# A minibinder against a nematode globin

A protein surface that mixes oily and charged side chains poses a double problem: a binder must bury the former without cutting the latter off from water or a partner. Here that surface belonged to a globin domain-containing protein from Strongyloidoidea, and the binder was a 77-residue miniprotein with an N-terminal loop followed by helices. Every structure and every effect on binding described here came from computation, not experiment.

Target sequence: MFRHKSSFRSVILKKLTVGHRNTIKNSFAIFQKNGVPNAHNVFLRMFVEYPDYKNVWPQFKTMTEDELKSTPMLWRHATAFVYGLERVIKTMDDDEMMILMISSTAAQHKKWGLNGNHFSTMVHLITDILMEEKGEPDEKYAIMEAWESFYDVLGTLVEY

Starting binder: MLFQFDDFNDEEGLEFAKELIKNFLEMAIEDNMSEESFKRSFDMLASFFKGNEELLEELEEAGDKYYAFIKEQRRKQ

The predicted pose of the binder on its target:
């Protein structure tokens, strides 16, 4: 049920401005040029930096770093992540679709036991890869702010 | 960590997509979504579910329910 939809609507629209959405779309287009390998690196870096985060994924929980690097399962997960994120970003031109998609995504991740710390970690993992590919800083803080707002919305919705 | 499902082809992804359709209909009715906005959103979801007949059938059923709701609302006015 969407008994709290009016509060979710307000949170989503307030935190994800048109400017944020445009910045996310443009920077994701860059990320997506090498999307699946980039996402593979996101998860590999996350599990190296935060080994306990593997516990969210039973299929990865007992794997060493070398096993993670070679397993087809992480490549499959990275593929699913990229296509799922693409679908969410595609809804951002339509307030109603964006609200529906973001609130439904947060509800699903809450069922998996994910929280704001997991989401905030994604911000620097994605933006680090973007900075490695772009090189430079004129847009850096706008890109970081936009992705931070996106994952902050998810973290906020999951925790309430 | 967005979408940990493969293209709605596994059981968990299918369950999420069915919940998404349910939530879409609920939102459209509760927010009294315009027919123009509903059609736009419907078409986007249909594009996401391309190739999955079960999900497309459920989406069509949701569409039927929305238009029945709109017709009833106009009768009451």
């Amino acid at each position: 049920m969407f008994r709290h939809k009016s509060s979710f609507r307000s949170v989503i629209l307030k935190k994800l401005t048109v400017g944020h959405r445009n910045t996310i779309k443009n920077s994701f287009a860059i990320f997506q040029k090498n999307g699946v390998p980039n996402a593979h690196n996101v998860f590999l870096r996350m599990f190296v930096e935060y080994p306990d985060y593997k516990n969210v994924w039973p299929q990865f929980k007992t794997m060493t770093e070398d096993e993670l690097k070679s397993t087809p399962m992480l490549w499959r997960h990275a593929t699913a992540f990229v296509y799922g994120l693409e679908r969410v970003i595609k809804t951002m031109d339509d307030d109603e679709m964006m609200i529906l998609m973001i609130s439904s995504t947060a509800a699903q991740h809450k069922k998996w036991g994910l929280n704001g710390n997991h989401f905030s970690t994604m911000v620097h993992l994605i933006t680090d890869i973007l900075m490695e590919e772009k090189g430079e800083p004129d847009e850096k803080y706008a890109i970081m702010e936009a992705w931070e707002s996106f994952y902050d919305v998810l973290g906020t919705l999951v925790e309430y | 960590m967005l979408f940990q499902f493969d293209d709605f082809n596994d059981e968990e992804g299918l369950e999420f997509a069915k919940e998404l359709i349910k939530n879409f209909l609920e939102m459209a009715i509760e927010d009294n979504m315009s027919e123009e906005s509903f059609k736009r959103s419907f078409d986007m979801l249909a594009s996401f579910f391309k190739g999955n007949e079960e999900l497309l059938e459920e989406l069509e059923e949701a569409g039927d329910k929305y238009y029945a709701f709109i017709k009833e609302q106009r009768r009451k006015q």

Each variant was compared with the reference, the best design up to that point. Swapped residues are always the binder's, and the residues they touch are the target's.

## The helices and their flanking loops

The first variant had valine in place of loop residue Met33, which lay against Glu96, and alanine in place of Met44, which touched Thr91 and Met97 from helix 2. If tested, it would be expected to come out level with the reference. Val33 only grazed Glu96 and Ala44 kept just Met97, so the lost contacts apparently mattered little.

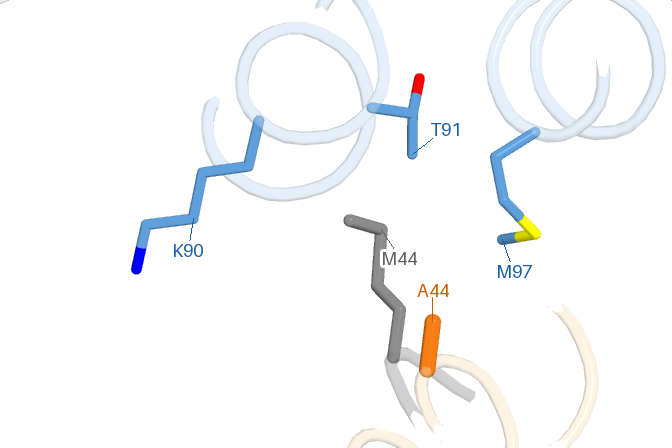
Alanine in place of Met44 near target Lys90, Thr91 and Met97, with the old side chain gray, the new one orange and the target's residues blue. Only one of the repeated predictions is pictured each time, with dashes for its possible hydrogen bonds; only those that persist from model to model count as bonds in the text.

Next came phenylalanine in place of Leu2, lysine in place of Glu12 and isoleucine in place of Met27. The old residues had respectively touched Leu85, hydrogen-bonded to Trp112, and covered Glu96 and Leu100. The model suggested that affinity stayed where it was. The new ring sat among Phe43, Met46, Trp57 and His109, and Ile27 kept Leu100, but Lys12 lost the hydrogen bond. Gains and losses may have cancelled.

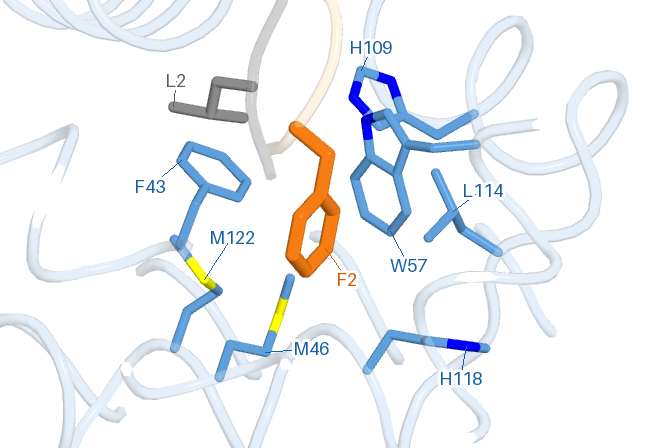
Phenylalanine in place of Leu2, with target Phe43, Met46, Trp57 and His109.

In helix 1, histidine in place of Leu20 accompanied methionine in place of Asn23. The leucine had rested on Leu100 and Met101, and the asparagine had hydrogen-bonded to Ser104. Predicted binding was greatly weakened. No reliable pose emerged, although a polar ring on an oily patch and a missing hydrogen bond were both plausible causes.

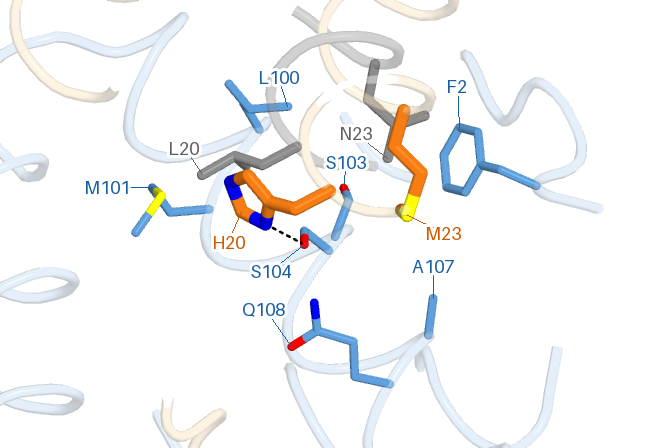
Histidine in place of Leu20 and methionine in place of Asn23, with target Leu100, Met101 and Ser104.

Methionine in place of Asp7, a loop residue with no lasting contact, came with tryptophan in place of Met27, the neighbor of Glu96 and Leu100. This was likely a wash. Met7 found no partner, while Trp27 spread across the target's Phe2, Lys5, Ile99, Leu100 and Ser103. The position evidently had room for bulk without rewarding it.

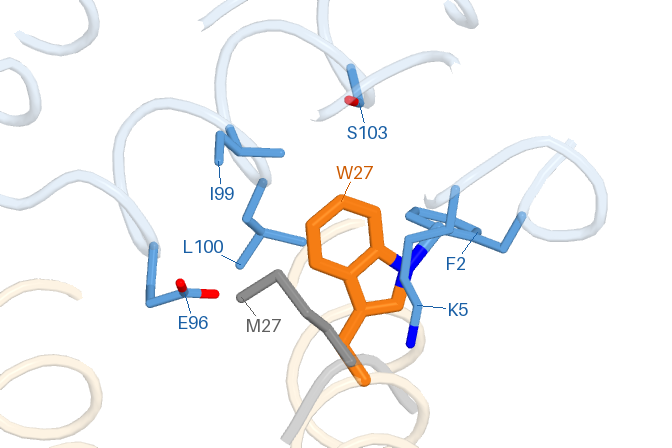
Tryptophan in place of Met27, with target Phe2, Lys5, Ile99 and Leu100.

With aspartate in place of both Glu26 and Glu30, helix 1 residues that only brushed Lys5, the binder was predicted to bind just like the reference. Asp26 grazed the target's Met1 and Asp30 had no stable contact. Shortening such peripheral acids probably cost little.

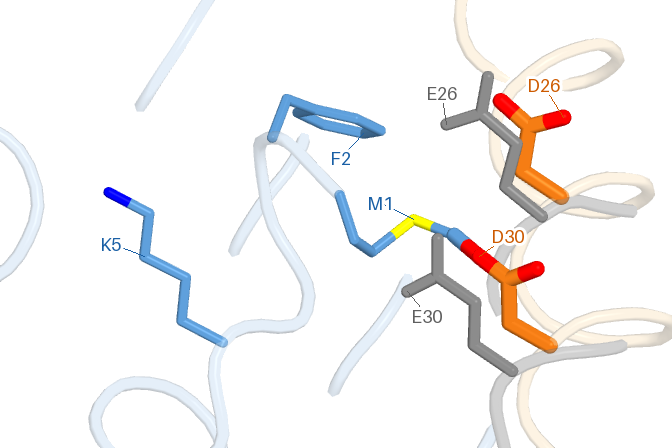
Aspartate in place of Glu26 and Glu30, with target Met1, Phe2 and Lys5.

Valine in place of Leu2, which touched Leu85, was paired with glycine in place of Glu30, at the fringe of Lys5. In a test, the pair would be expected to match the reference. Val2 met Phe119 and Met122, Gly30 skimmed Arg3, and binder Arg40 lost its salt bridge to Asp94. Position 2 seemed to accept hydrophobic side chains of quite different sizes.

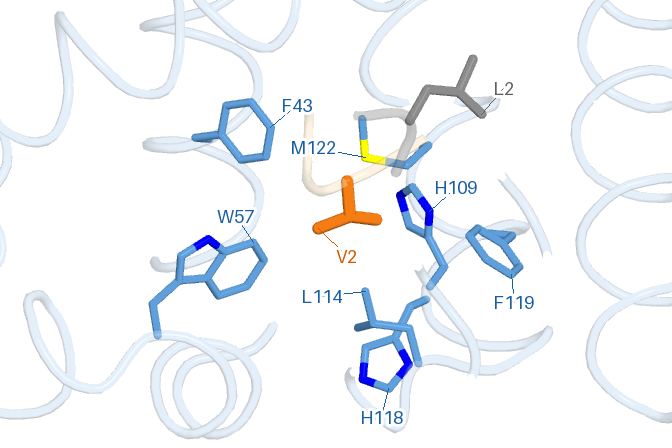
Valine in place of Leu2, with the old binder overlaid on the new pose near target Trp57, Phe119 and Met122.

Another variant had histidine in place of Phe8, which grazed Arg87, and phenylalanine in place of both Asn23, the partner of Ser104, and Asp31, which sat near the like-charged Glu96. The model suggested lower affinity. His8 made no lasting contact, Phe31 touched Lys5, and Phe23 lay on the target's Phe2, Ser104 and Ala107. The Ser104 hydrogen bond was gone, a possible cause that three simultaneous swaps could not isolate.

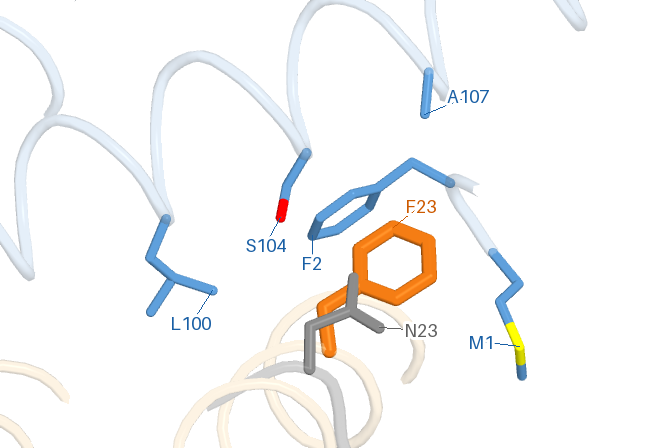
Phenylalanine in place of Asn23, with target Phe2, Ser104 and Ala107.

Histidine in place of Phe24, isoleucine in place of Glu26 and tyrosine in place of Met33 altered residues that had touched Leu100, Lys5 (faintly) and Glu96, respectively. Computed binding was unchanged. His24 and Tyr33 kept those partners and Ile26 reached the target's Phe2, so the packing was probably much the same.

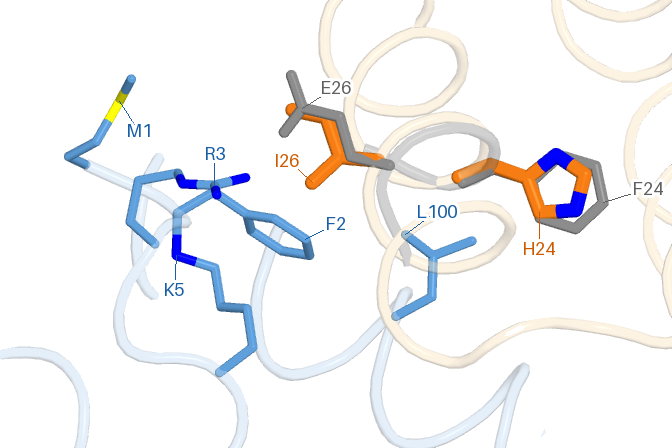
Histidine in place of Phe24 and isoleucine in place of Glu26, with target Phe2, Lys5 and Leu100.

## The edge of helix 1 and the N-terminal loop

Aspartate in place of Glu15 and glutamine in place of Glu19, neither in regular contact, joined tryptophan in place of Glu30, which brushed Lys5. The combination was likely an improvement, and it became the reference. Trp30 lay against Lys5, Asp15 grazed Lys111, and Gln19 stayed free. These sparse contacts did not explain the gain well.

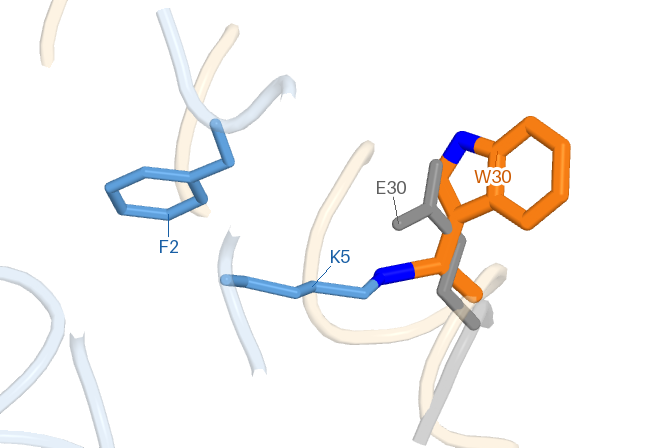
Tryptophan in place of Glu30, with target Phe2 and Lys5.

Threonine in place of Asp6 came with tyrosine in place of Phe16. The aspartate had touched Ala80 and bonded to Arg87 through its backbone, while the ring had covered Ser104, Thr105 and Gln108. This variant was predicted to bind more loosely. Thr6 touched Ala80 and Tyr83 without the backbone bond, and Tyr16 lost Thr105, perhaps because its hydroxyl fitted poorly. Either change could have contributed.

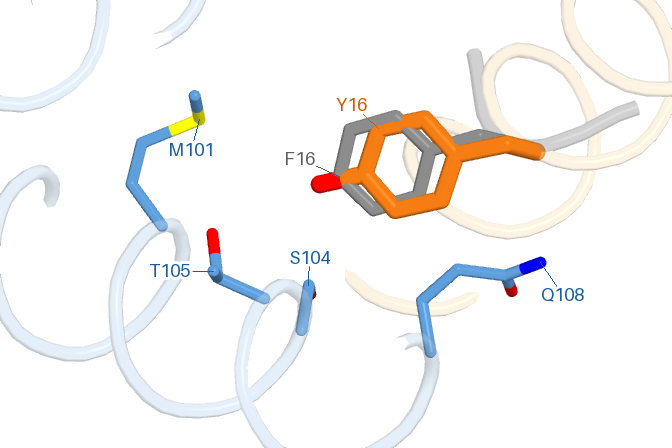
Tyrosine in place of Phe16, with target Met101, Ser104, Thr105 and Gln108.

Leucine in place of Phe3, proline in place of Glu26 and alanine in place of Ser41 followed. Phe3 had touched His77 and Trp112, with a backbone bond to His109; Glu26 had skimmed the target's N-terminus; Ser41 had touched Met97. If tested, the variant would be expected to fall far behind the reference. Leu3 kept only Trp112, Pro26 met the target's Phe2, and Ala41 retained Met97. Lost aromatic packing and a proline inside a helix were both credible reasons.

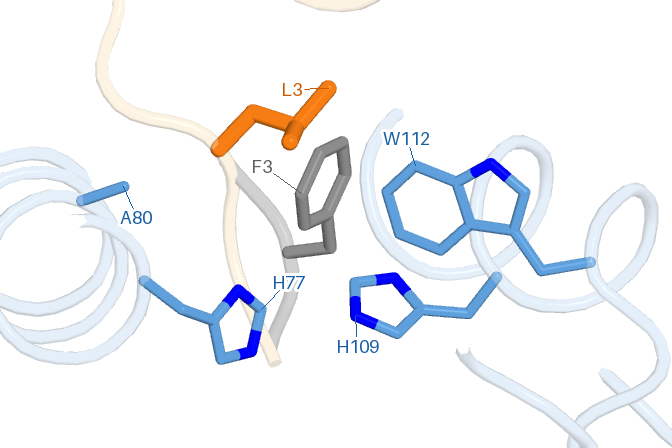
Leucine in place of Phe3, with target His77, His109 and Trp112.

Glutamate in place of Phe16, the ring over Ser104, Thr105 and Gln108, was combined with asparagine in place of the peripheral Glu26. The model suggested much lower affinity. Glu16 formed a salt bridge with Lys111 but gave up the ring's packing, and Asn26 had no steady partner. Since position 26 had tolerated aspartate and isoleucine, losing the ring was the likelier cause.

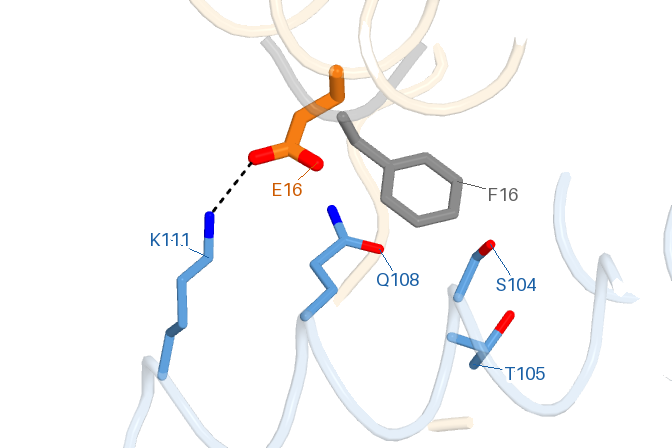
Glutamate in place of Phe16, with target Ser104, Thr105, Gln108 and Lys111.

Lysine in place of Asp6, which touched Ala80 and bonded to Arg87, came with glutamate in place of Trp30, which lay on Lys5. Predicted binding improved, making this the reference. Lys6 stretched along Thr79 and Tyr83 and kept the backbone bond, while the restored Glu30 formed a salt bridge with Lys5. Either might have helped, and the tryptophan was evidently dispensable.

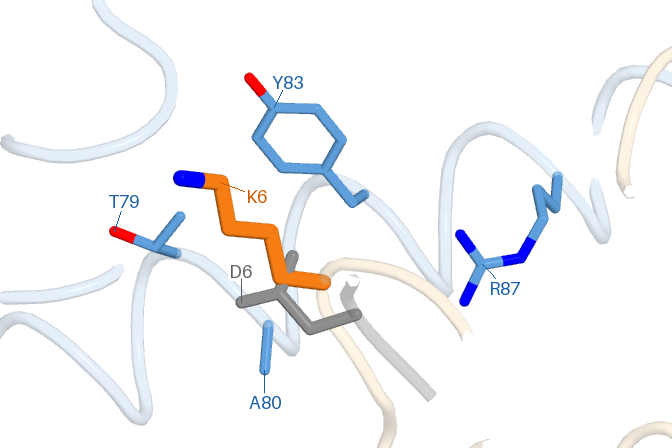
Lysine in place of Asp6, with target Thr79, Ala80, Tyr83 and Arg87.

## The loop and the contacts around target Glu96

Tyrosine in place of Phe5, whose backbone bonded to Arg87, accompanied histidine in place of Met27, which covered Glu96 and Leu100. This was likely a setback. Tyr5 kept its bond and His27 hydrogen-bonded to Glu96, but Leu100 was released and binder Asp31 lost a salt bridge to Arg9. Isoleucine and tryptophan had both kept Leu100, suggesting that this contact mattered.

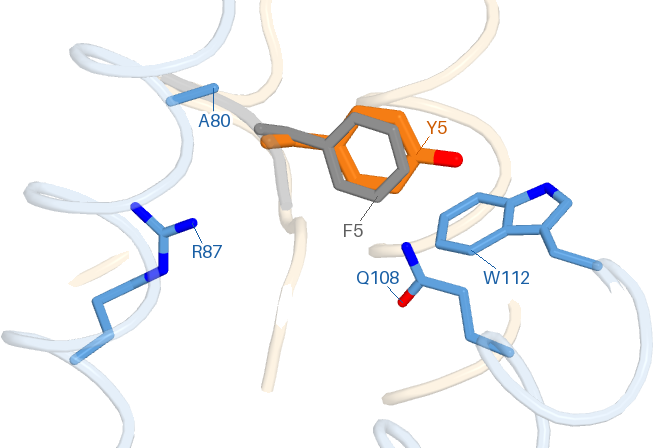
Tyrosine in place of Phe5, with target Ala80, Arg87, Gln108 and Trp112.

With aspartate in place of Gln4, which touched Gly84, and glutamine in place of Met44, which touched Thr91 and Met97, the binder was predicted to bind more loosely. Asp4 gained a salt bridge to Arg87 and Gln44 kept Met97, but binder Leu2 and Phe3 both lost His77. The new ion pair may have drawn the loop out of position.

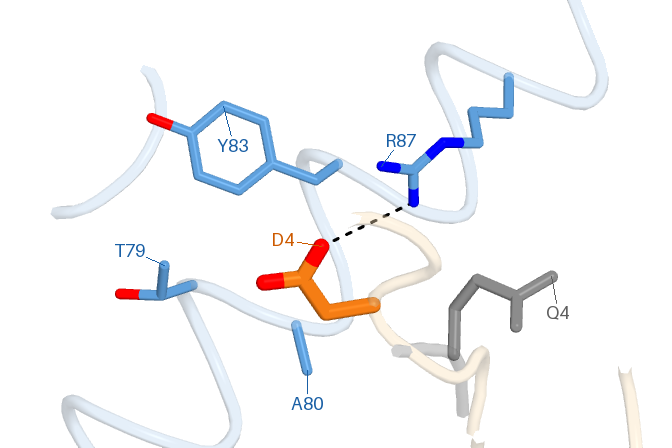
Aspartate in place of Gln4, with the old binder overlaid on the new pose near target Ala80, Tyr83 and Arg87.

Lysine in place of Met27, arginine in place of Ser37 and isoleucine in place of Met44 altered residues that had respectively covered Glu96 and Leu100, grazed Glu96, and touched Thr91 and Met97. In a test, this variant would be expected to trail far behind. Lys27 and Arg37 formed salt bridges with Glu96 and Asp94, and Ile44 kept Met97. However, Lys27 left Leu100 and approached the positive Arg9, which lost its bridge to binder Asp31. These costs plausibly outweighed the new ion pairs.

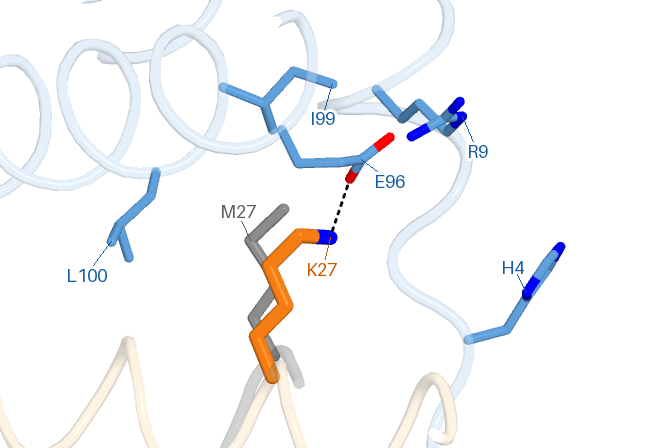
Lysine in place of Met27, with target Arg9, Glu96 and Leu100.

Asparagine in place of Phe5, backbone-bonded to Arg87, came with tryptophan in place of Ser41, beside Met97. The model suggested lower affinity. Trp41 touched Asp94, Glu96 and Met97 and hydrogen-bonded to Asp94, but Asn5 lost Arg87. The pose shifted, taking binder Met1 away from Phe81, Gly84 and Leu85. An unanchored loop or an oversized ring might have been responsible.

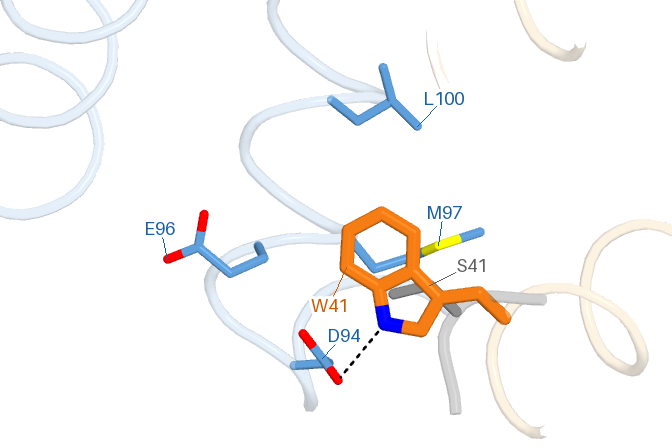
Tryptophan in place of Ser41, with target Asp94, Glu96 and Met97.

Arginine in place of Gln4 and valine in place of Phe8 replaced loop residues touching Gly84 and Arg87, respectively. Computed binding weakened. Arg4 reached Trp57, His77 and Trp112, while Val8 lost steady contact. The pose moved and binder Met1 lost Phe81, Leu85 and Thr105, suggesting that the loop's seating mattered more than arginine's new contacts.

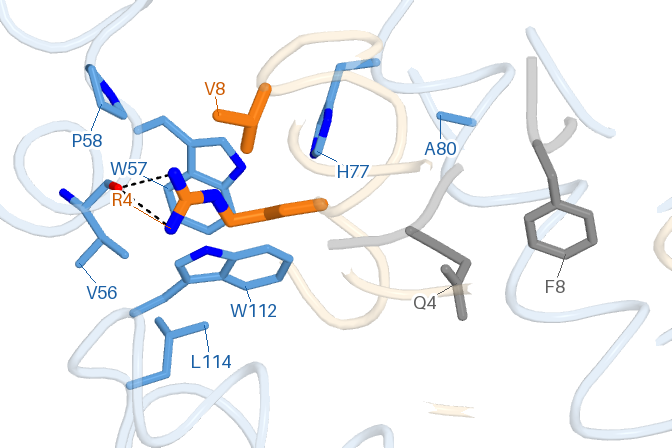
Arginine in place of Gln4 and valine in place of Phe8, with target Trp57, His77 and Trp112.

Glycine in place of Gln4, against Gly84, was paired with isoleucine in place of Ser41, against Met97. This was likely an improvement, and it became the reference. Gly4 only grazed the target, but binder Phe5 gained a backbone-to-backbone hydrogen bond with Ala80, and Ile41 covered Glu96 as well as Met97. Glycine may have let the loop settle while isoleucine added nonpolar packing, though their shares could not be separated.

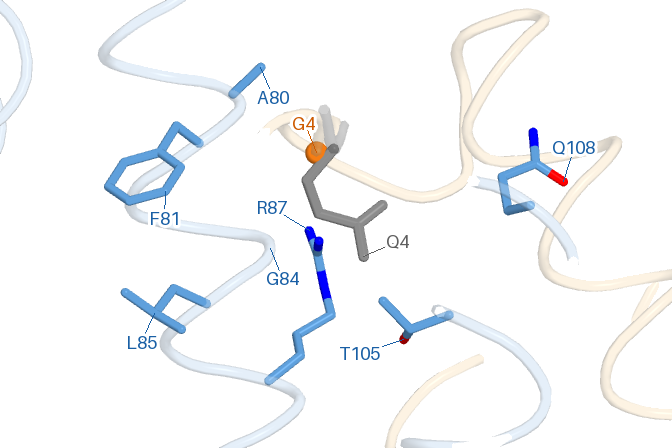
Glycine in place of Gln4, with target Ala80, Phe81, Gly84 and Arg87.

## What the target wants

That last variant was the best overall, predicted to bind far better than the starting design and with a confidently modelled interface. It differed from the start by Gly4, Lys6, Asp15, Gln19 and Ile41.

Final binder: MLFGFKDFNDEEGLDFAKQLIKNFLEMAIEDNMSEESFKRIFDMLASFFKGNEELLEELEEAGDKYYAFIKEQRRKQ

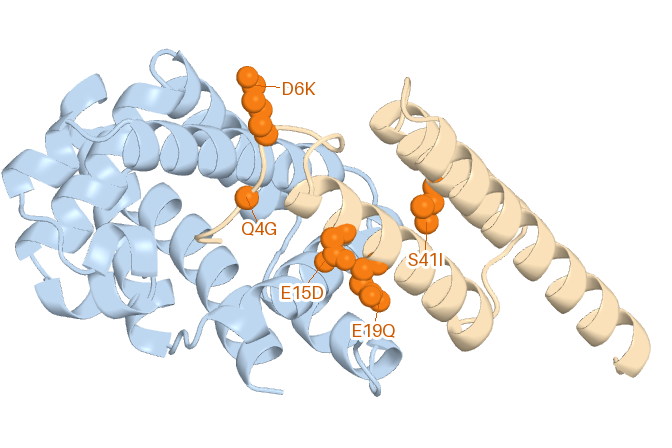
The final complex, with the target pale blue, the binder pale orange and the side chains that differ from the start as orange spheres.

The predictions favored a closely seated N-terminal loop, although most evidence came from combined swaps. Binder Met1 lay against Phe81, Leu85 and Val88, followed by a hydrophobic residue at position 2 and an aromatic at position 3 among Trp57, His77, His109 and Trp112. Glycine suited position 4 and lysine position 6, with backbone bonds to Ala80 and Arg87 and with Phe5 and Phe8 retained.

On helix 1, they favored phenylalanine at 16, leucine at 20, asparagine at 23 for Ser104, and a hydrophobic residue at 27 to cover Leu100. Acids at 30 and 31 could pair with the target's Lys5 and Arg9. On helix 2, Ile41, Met44, Leu45 and Phe48 surrounded the target's Met97.

The predictions argued against charge at binder positions 4, 16 and 27, against proline within helix 1, and against any salt bridge bought at the expense of nonpolar packing or the loop's backbone bonds.